Side-chain swaps in a nanobody against a CBS domain-containing protein from Gammaproteobacteria

Target sequence: MRNLQLFSTASVDHLLWSTKVQVAHMDSPALDIFTDFDVARPIVVDASTTAVGTGKIMEKTHAYMRLVIDKDDKFLGVVTMQELSHHNLLMTAKKLEHNIDEVLVTDVMVKREDLQAFDYDQIATAKVSDVVRILKENSLHHMLVIDHELHHIRGIIAASDLARKLSVPIEIHQRPSFSQIFNTAG

Starting nanobody, numbered sequentially along the chain: QVQLQESGGGLVQAGGSLRLSCAASGRTDDIYAIGWFRQAPGKEREFVAAIIWNGDSTKYVDSVKGRFTISRDNSKNTVYLEMNSLKPEDTAVYYCGALLSFLARSDRPEVYNYWGQGTQVTVSS

The predicted pose of the binder on its target:
Amino acid sequence: MRNLQLFSTASVDHLLWSTKVQVAHMDSPALDIFTDFDVARPIVVDASTTAVGTGKIMEKTHAYMRLVIDKDDKFLGVVTMQELSHHNLLMTAKKLEHNIDEVLVTDVMVKREDLQAFDYDQIATAKVSDVVRILKENSLHHMLVIDHELHHIRGIIAASDLARKLSVPIEIHQRPSFSQIFNTAG
Amino acid sequence: QVQLQESGGGLVQAGGSLRLSCAASGRTDDIYAIGWFRQAPGKEREFVAAIIWNGDSTKYVDSVKGRFTISRDNSKNTVYLEMNSLKPEDTAVYYCGALLSFLARSDRPEVYNYWGQGTQVTVSS
Repeated sequence: MRNLQLFSTASVDHLLWSTKVQVAHMDSPALDIFTDFDVARPIVVDASTTAVGTGKIMEKTHAYMRLVIDKDDKFLGVVTMQELSHHNLLMTAKKLEHNIDEVLVTDVMVKREDLQAFDYDQIATAKVSDVVRILKENSLHHMLVIDHELHHIRGIIAASDLARKLSVPIEIHQRPSFSQIFNTAG
Repeated sequence: QVQLQESGGGLVQAGGSLRLSCAASGRTDDIYAIGWFRQAPGKEREFVAAIIWNGDSTKYVDSVKGRFTISRDNSKNTVYLEMNSLKPEDTAVYYCGALLSFLARSDRPEVYNYWGQGTQVTVSS
């Protein structure tokens, strides 16, 4: 039997921050700017969740995206603050003849069949500059990455995460873009 | 609110050319992409071409590649569809649409948020 002791935290006022922060460059492998769901769990929202409630949580946590799942953990779609905007919620509520508080995330999400994504094998052989160029050309803020062999959403590339790893100052907007990163890092 | 107005349709002989215009007004900063779709009688609305509003990327359905060119004039908030080597099967009502979400595929009419009223293109044999 181990006799564990409890200690006061009064003299310990520093958090340990991860030392795994990777500094990336434009000629670095593209996987260096990739958030791999194999090592970092995606932040999800259940399909039965209201759109208003989701928007409040995302605003308070400064989140830009949530993956929508059902009760069986099947991926249904994606929401951002754009889909959750007050205007879009009002239009959706009117269309459904519901109160705005009754609108679900599934009523406003971009459905799985309507999404686009990168392929993991393609990203695995690319450089950061290759990814930034195509994201800039398409004015993308986030892009999912799929693994066709395993049939799952493998991860995500996000403009804000890329800016941090490249140490490029950007203004945080509701929809930060890779165009801002590319023009600044130039 | 985004408003779209198509123009440039008409009657043309096979092998001829037309240029369609899609003028956008209102909250145009919200637009992610402008797409051209067409609908022939008795058929569903089908994708023709799309262009990213603030980017360089374009997309075309295979049947129009090499014949149609989509472009944008930033100073006029207008997207053009240059249609060359027209064929009778190109006959349809052409609609432009505005897509607000960058998450969505631009070739899916279901994801477009705003539509113009359409312009008729008729290609005689």

All structures and binding effects described here were computed predictions rather than measurements.

1. The Y32→F + S101→P variant was predicted to be far less able to bind the target than the starting design. Binder Y32, in CDR1, had hydrogen-bonded to the backbone of target N138 and rested against S139 and L140, while binder S101, in CDR3, had hydrogen-bonded to target E83. The variant could not be placed reliably. Both swaps removed a hydroxyl, and proline also restricts the backbone, so either could have been responsible. The starting design remained the parent.

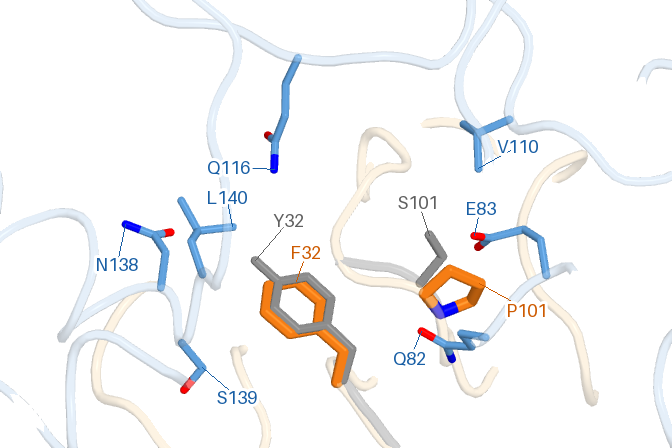
Y32→F + S101→P laid onto the parent's pose, with old side chains gray, new ones orange, and target Q82, E83, V110, Q116, N138, S139 and L140 blue. Only one of the repeated predictions is pictured each time, with dashes for its possible hydrogen bonds; only those that persist from model to model count as bonds in the text.

2. The binder was altered by Y32→H, and its predicted grip on the target tightened. The smaller ring still lay against target S139 but gave up the tyrosine's contacts with N138 and L140. Binder L103 also lost its backbone hydrogen bond with target Q116. These losses did not explain the gain, although they suggested that the tyrosine's hydrogen bond was dispensable. H32 was carried forward.

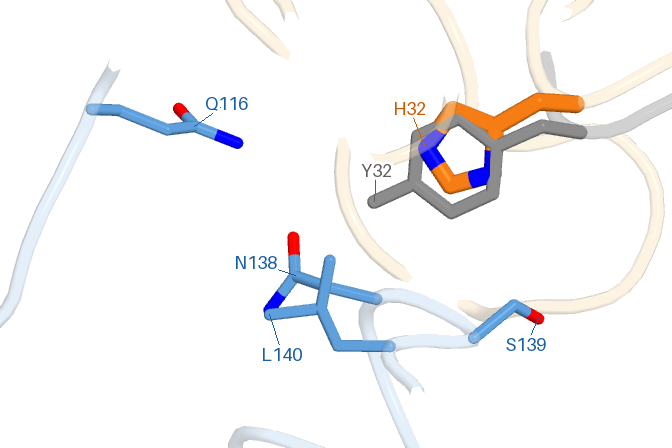
Y32→H beside target Q116, N138, S139 and L140.

3. With I52→S + D56→L introduced in CDR2, the computed affinity fell far below the parent's. Binder I52 had leaned on target N138, and the backbone of binder D56 had hydrogen-bonded to that of target E137. No dependable binding arrangement emerged. Serine may have left too little bulk against the target, or leucine may have suited a polar site poorly. Neither swap was kept.

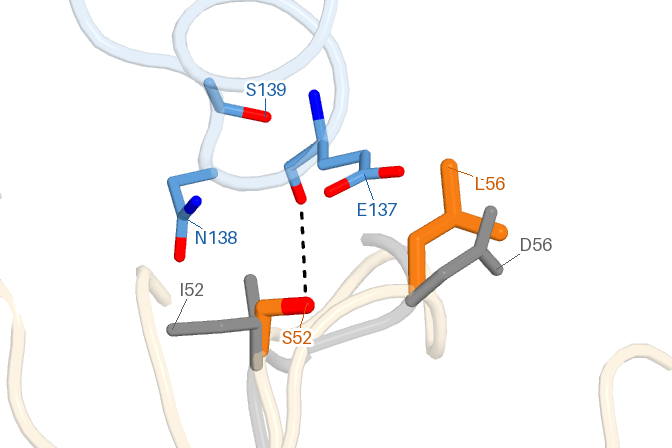
I52→S + D56→L with target E137, N138 and S139.

4. The binder bearing H32→S + N54→H was modelled as engaging the target less tightly than the parent. Where binder H32 had rested on target S139, serine only grazed N138 and S139. Binder N54 had brushed target S139, but H54 found no lasting partner. Binder I52 and F102 gained contact with target S139, and F102 gained a backbone bond with H141 while leaving H142. Meanwhile binder D56 and S57 lost hydrogen bonds to target E137 and N138, respectively. Looser CDR1 and CDR2 contacts may have outweighed the gains, and the parent stood.

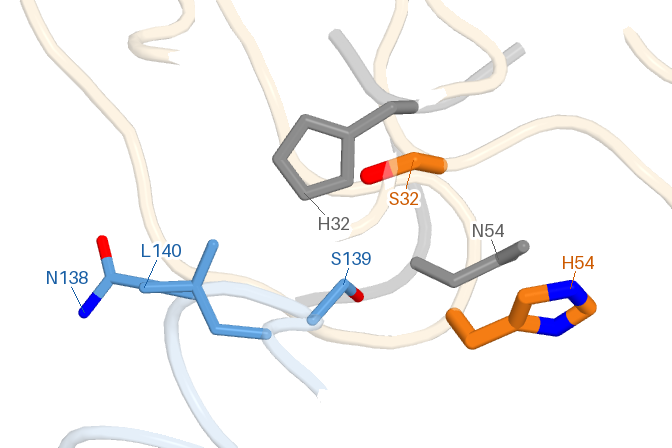
H32→S + N54→H with target N138, S139 and L140.

5. I52→V + R108→M was expected to weaken the complex greatly. In the parent, binder I52 sat against target N138, and binder R108, in CDR3, formed a salt bridge with target D114. The variant docked differently, with V52 skimming target K136, E137 and S139, and M108 lying against target Q82 and F178. Losing the charge pair plausibly released CDR3, though the shorter side chain at 52 may have contributed. The pair was dropped.

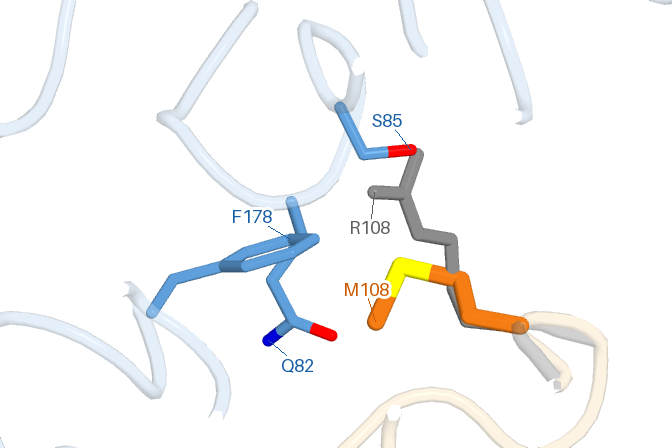
R108→M, with the parent laid onto the variant's pose, near target Q82, S85 and F178.

6. The F102→Y + R108→N variant was predicted to leave the binder much less able to bind. Binder F102, in CDR3, had nestled against target L140, H141 and H142, and binder R108 had paired with target D114. The variant had no trustworthy position on the target. Asparagine lacks arginine's charge and reach, and the added hydroxyl at 102 may have been hard to accommodate, but the effects could not be separated. The parent was retained.

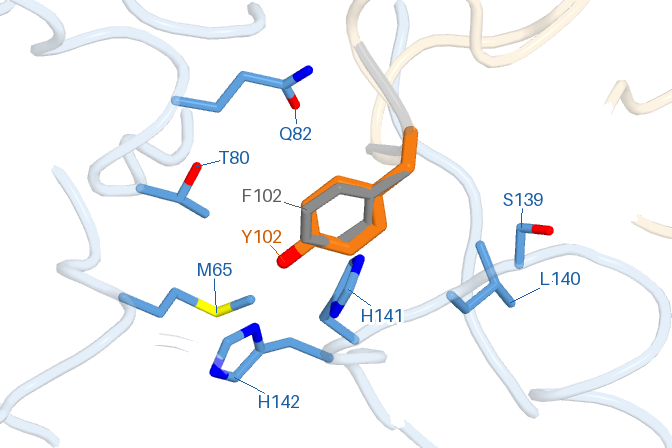
F102→Y laid onto the parent's pose among target M65, T80, Q82, S139, L140, H141 and H142.

7. CDR2 was altered by G55→D + S57→Y, and the binder's modelled grip loosened sharply. Binder G55 had just reached target E137, while binder S57 lay against E137 and N138 and hydrogen-bonded to the latter. The variant's placement was too uncertain to read. Tyrosine may have crowded the target helix, or aspartate may have strained the loop and repelled target E137. Both swaps were discarded.

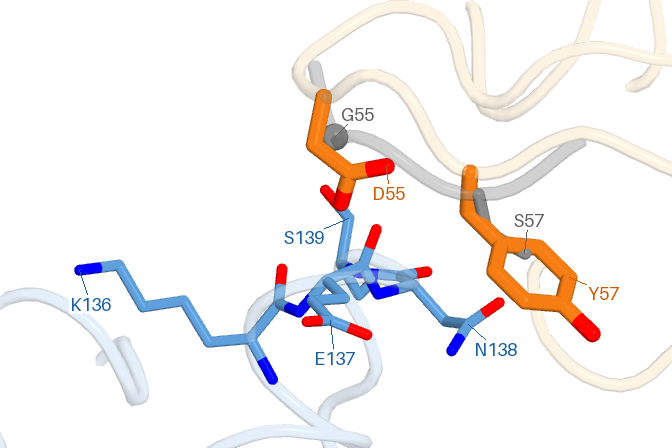
G55→D + S57→Y laid onto the parent's pose beside target K136, E137, N138 and S139.

8. With N54→D introduced, the predicted affinity held about steady. Binder N54 had made only glancing contact with target S139, whereas D54 hydrogen-bonded to it through the binder's backbone. The similarly sized acid appeared to be tolerated, but the added bond brought no clear benefit, so N54 stayed.

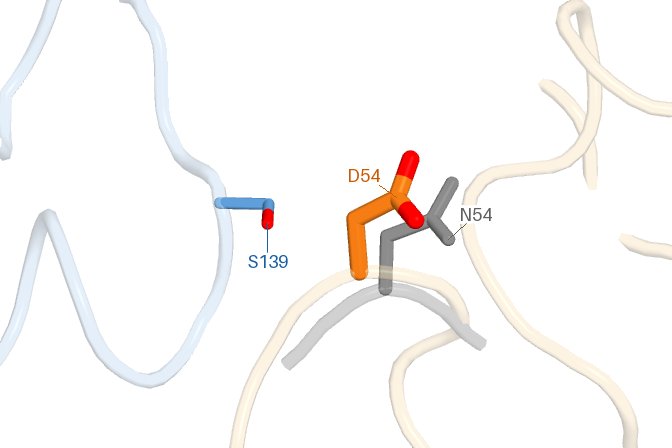
N54→D next to target S139.

9. The binder bearing S101→R + E110→R was predicted to engage the target more tightly than the parent. At binder position 101, a hydrogen bond to target E83 gave way to packing against target E83 and V110. Farther along CDR3, binder E110 had lacked a stable contact, but R110 formed salt bridges with target E113 and D114, despite the nearby positive charge of target K111. Binder F102 gained contact with target T80 and Q82, including a backbone hydrogen bond to Q82, while binder L103 left target T80 and V110. Better charge matching was a likely reason, though neither swap was tested alone. Both entered the parent.

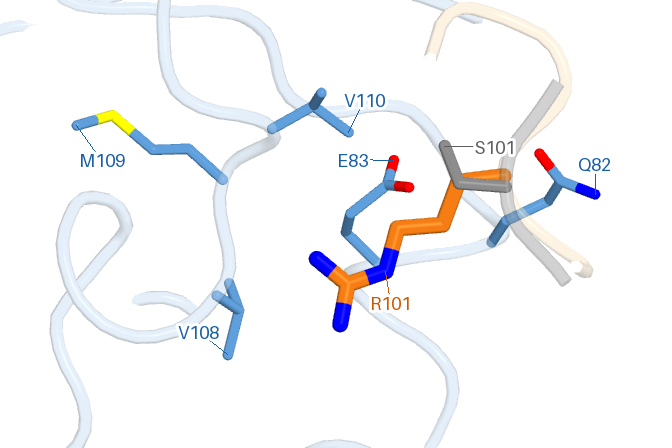
S101→R with target Q82, E83, V108, M109 and V110.

10. I52→H + N54→T was expected to weaken the complex severely. Binder H52 still rested on target N138, and T54 turned a faint contact with target S139 into a hydrogen bond. Binder H32 also bonded to the backbone of S139, and binder L103 reached target H142. However, binder D56 and S57 lost their backbone pairing with target E137, and binder F102 left target L140. That pairing may have mattered more than the new contacts. The parent was unchanged.

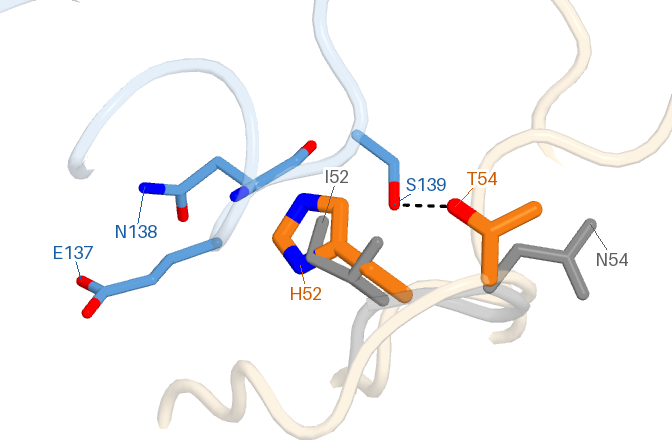
I52→H + N54→T beside target E137, N138 and S139.

11. The D56→K + R105→K variant was computed to be less able to bind than the parent. Binder K56 preserved the backbone bond with target E137. In CDR3, binder K105 kept the backbone bond with target D114 and the packing against D114 and L115, but lacked arginine's contact with Q116. Binder F102 also lost its hydrogen bond to target Q82. Lysine's shorter reach may have mattered, as may the charge reversal at 56. Neither swap was adopted.

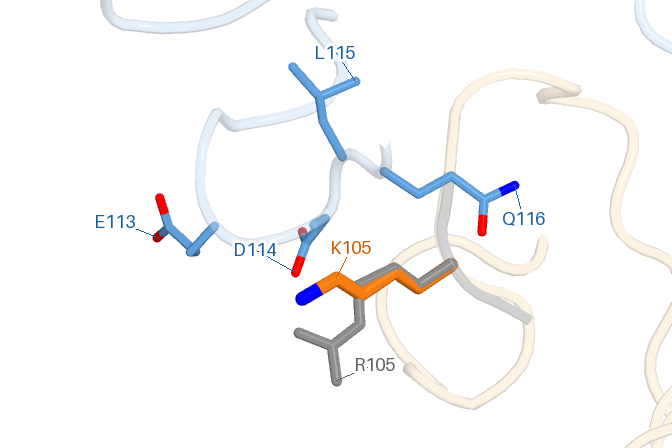
R105→K alongside target E113, D114, L115 and Q116.

12. The binder was altered by H32→Y + F102→I, and its predicted hold slackened. Binder Y32 traded histidine's contact with target S139 for packing on L140 and a hydrogen bond to the N138 backbone. Binder F102 had spanned target T80, Q82, L140, H141 and H142, whereas I102 merely brushed Q116 and L140 through H142. Backbone bonds from binder positions 100 and 102 to target Q82 disappeared. Isoleucine probably filled this site less well than a flat ring, but trial 2 suggested that the tyrosine carried a cost too. The parent stood.

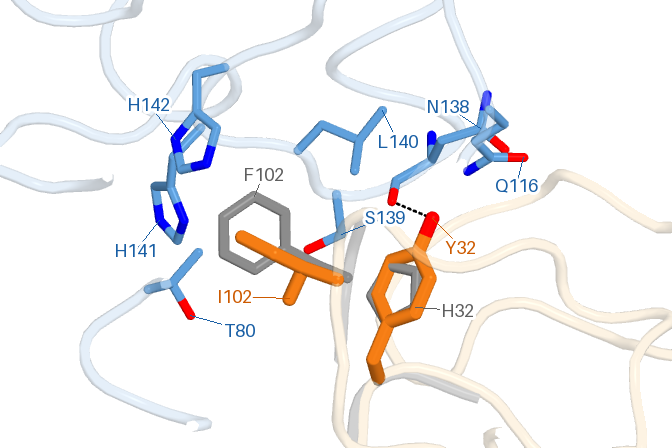
H32→Y + F102→I with target T80, Q116, N138, S139, L140, H141 and H142.

13. With D56→N introduced, the modelled affinity stayed roughly level. Binder N56 made the same backbone-to-backbone hydrogen bond with target E137 as the aspartate had. The negative charge therefore seemed unnecessary, as would suit a contact made through the main chain. The parent kept D56.

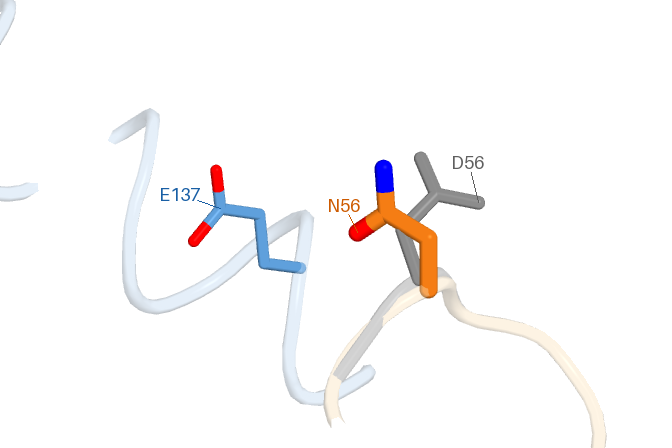
D56→N next to target E137.

14. The binder bearing G55→H was predicted to engage the target far less tightly than the parent. Binder G55 had only skirted target K136 and E137, yet this swap alone left no credible docking arrangement. Glycine takes little room and allows backbone angles that other residues resist, and CDR2 may have needed either property to approach the helix. G55 was retained.

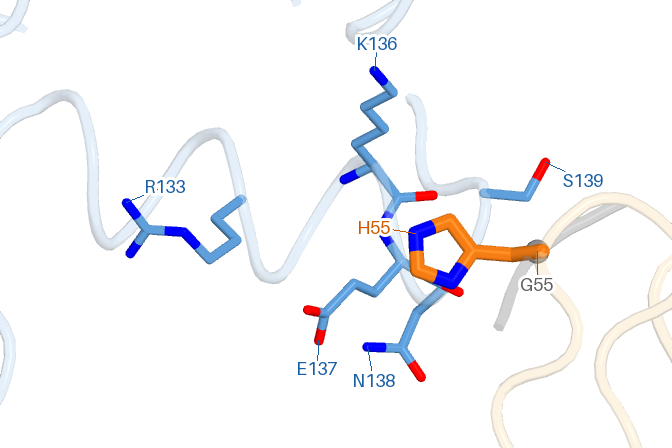
G55→H laid onto the parent's pose near target R133, K136, E137, N138 and S139.

15. I52→L + R110→Y was expected to make the complex much weaker. Binder I52 had contacted target N138, and binder R110 had bridged to target E113 and D114. The variant's contacts could not be assigned with confidence. Tyrosine could not supply those salt bridges, and leucine's different branching may also have disturbed CDR2. The pair was set aside.

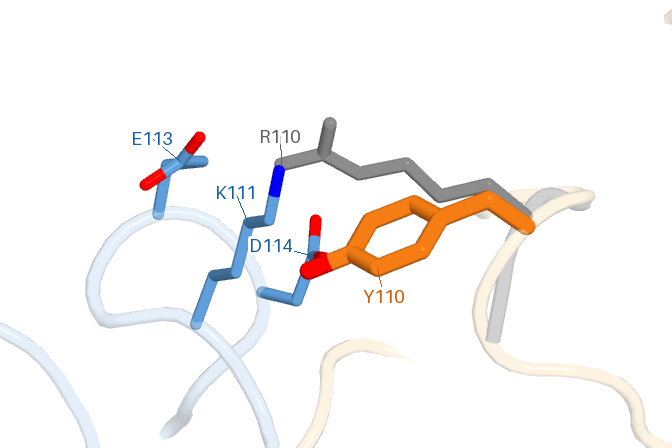
R110→Y laid onto the parent's pose by target K111, E113 and D114.

16. The H32→P + R105→D variant was predicted to be far less capable of binding than the parent. Binder H32 had touched target S139, and binder R105 had stretched along target D114, L115 and Q116, with a backbone bond to D114. No convincing complex was obtained. Aspartate would have brought negative charge to an acidic patch, and proline may have distorted CDR1. Neither was carried forward.

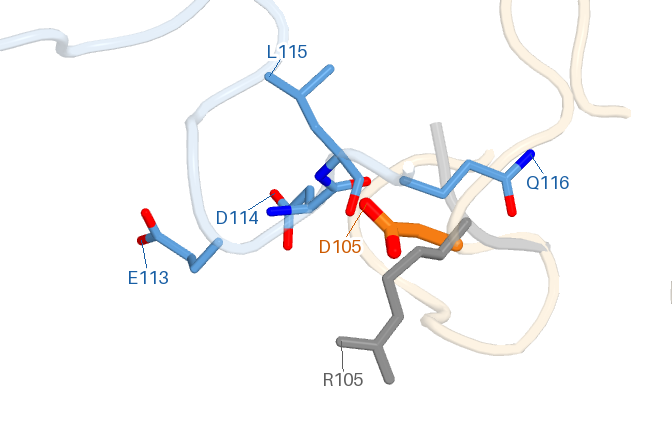
R105→D laid onto the parent's pose alongside target E113, D114, L115 and Q116.

17. The binder was altered by D56→T + S57→A, and its computed grip became firmer than the parent's. Both positions kept their backbone hydrogen bonds with target E137. Binder A57 gave up serine's hydrogen bond to target N138 and instead sat against E137 and N138, while binder F102 gained contact with target Y64. A closer fit of CDR2 to the helix may have helped, but the benefit could not be assigned to either swap. Both were kept.

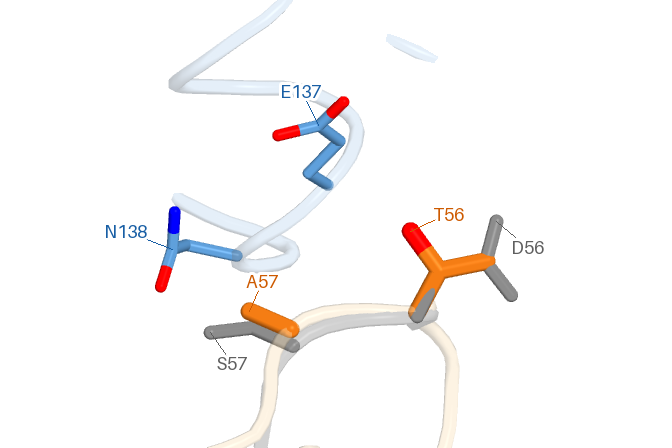
D56→T + S57→A with target E137 and N138.

The best design overall came from trial 17 and carried Y32→H + D56→T + S57→A + S101→R + E110→R. It was predicted to bind far better than the starting nanobody, with moderate confidence in its modelled interface.

Final sequence: QVQLQESGGGLVQAGGSLRLSCAASGRTDDIHAIGWFRQAPGKEREFVAAIIWNGTATKYVDSVKGRFTISRDNSKNTVYLEMNSLKPEDTAVYYCGALLRFLARSDRPRVYNYWGQGTQVTVSS

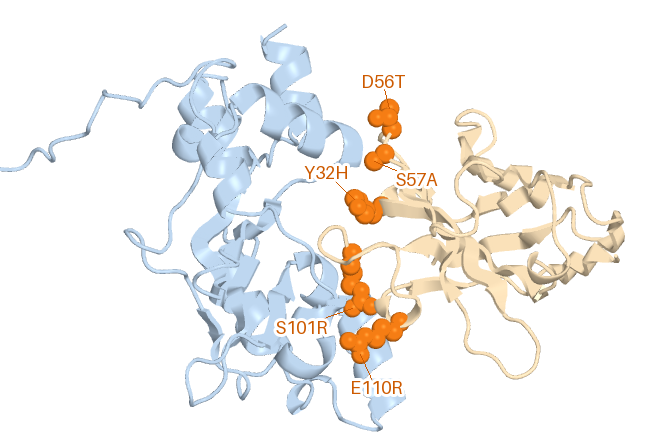
The whole final complex, with the target pale blue, the binder pale orange and the side chains that differ from the start as orange spheres.

The predictions favored a positively charged CDR3 facing the target's acidic E113 and D114. Binder R108 and R110 supplied salt bridges there, R105 lay along target D114 through Q116, and binder V111 rested on D114. Binder R101 packed against target E83 and V110, and the backbone of binder L100 bonded to target Q82. The favored loop also kept an aromatic F102, finally against target Y64 and H141, and a hydrophobic L103 against target M65 and V78.

Around target E137 through S139, the predictions favored histidine at binder position 32, isoleucine at 52, glycine at 55 and compact residues at 56 and 57, best as threonine and alanine together, with their backbones paired to target E137. Binder position 54 accepted asparagine or aspartate. Extra hydrogen bonds alone were a poor guide to predicted affinity.

The clearest swap to avoid was G55→H, which was costly by itself. The predictions also disfavored every variant that replaced binder I52, F102, R105, R108 or R110, put proline at 32 or 101, or put tyrosine at 57, although each of those swaps came with another and its own cost remained uncertain.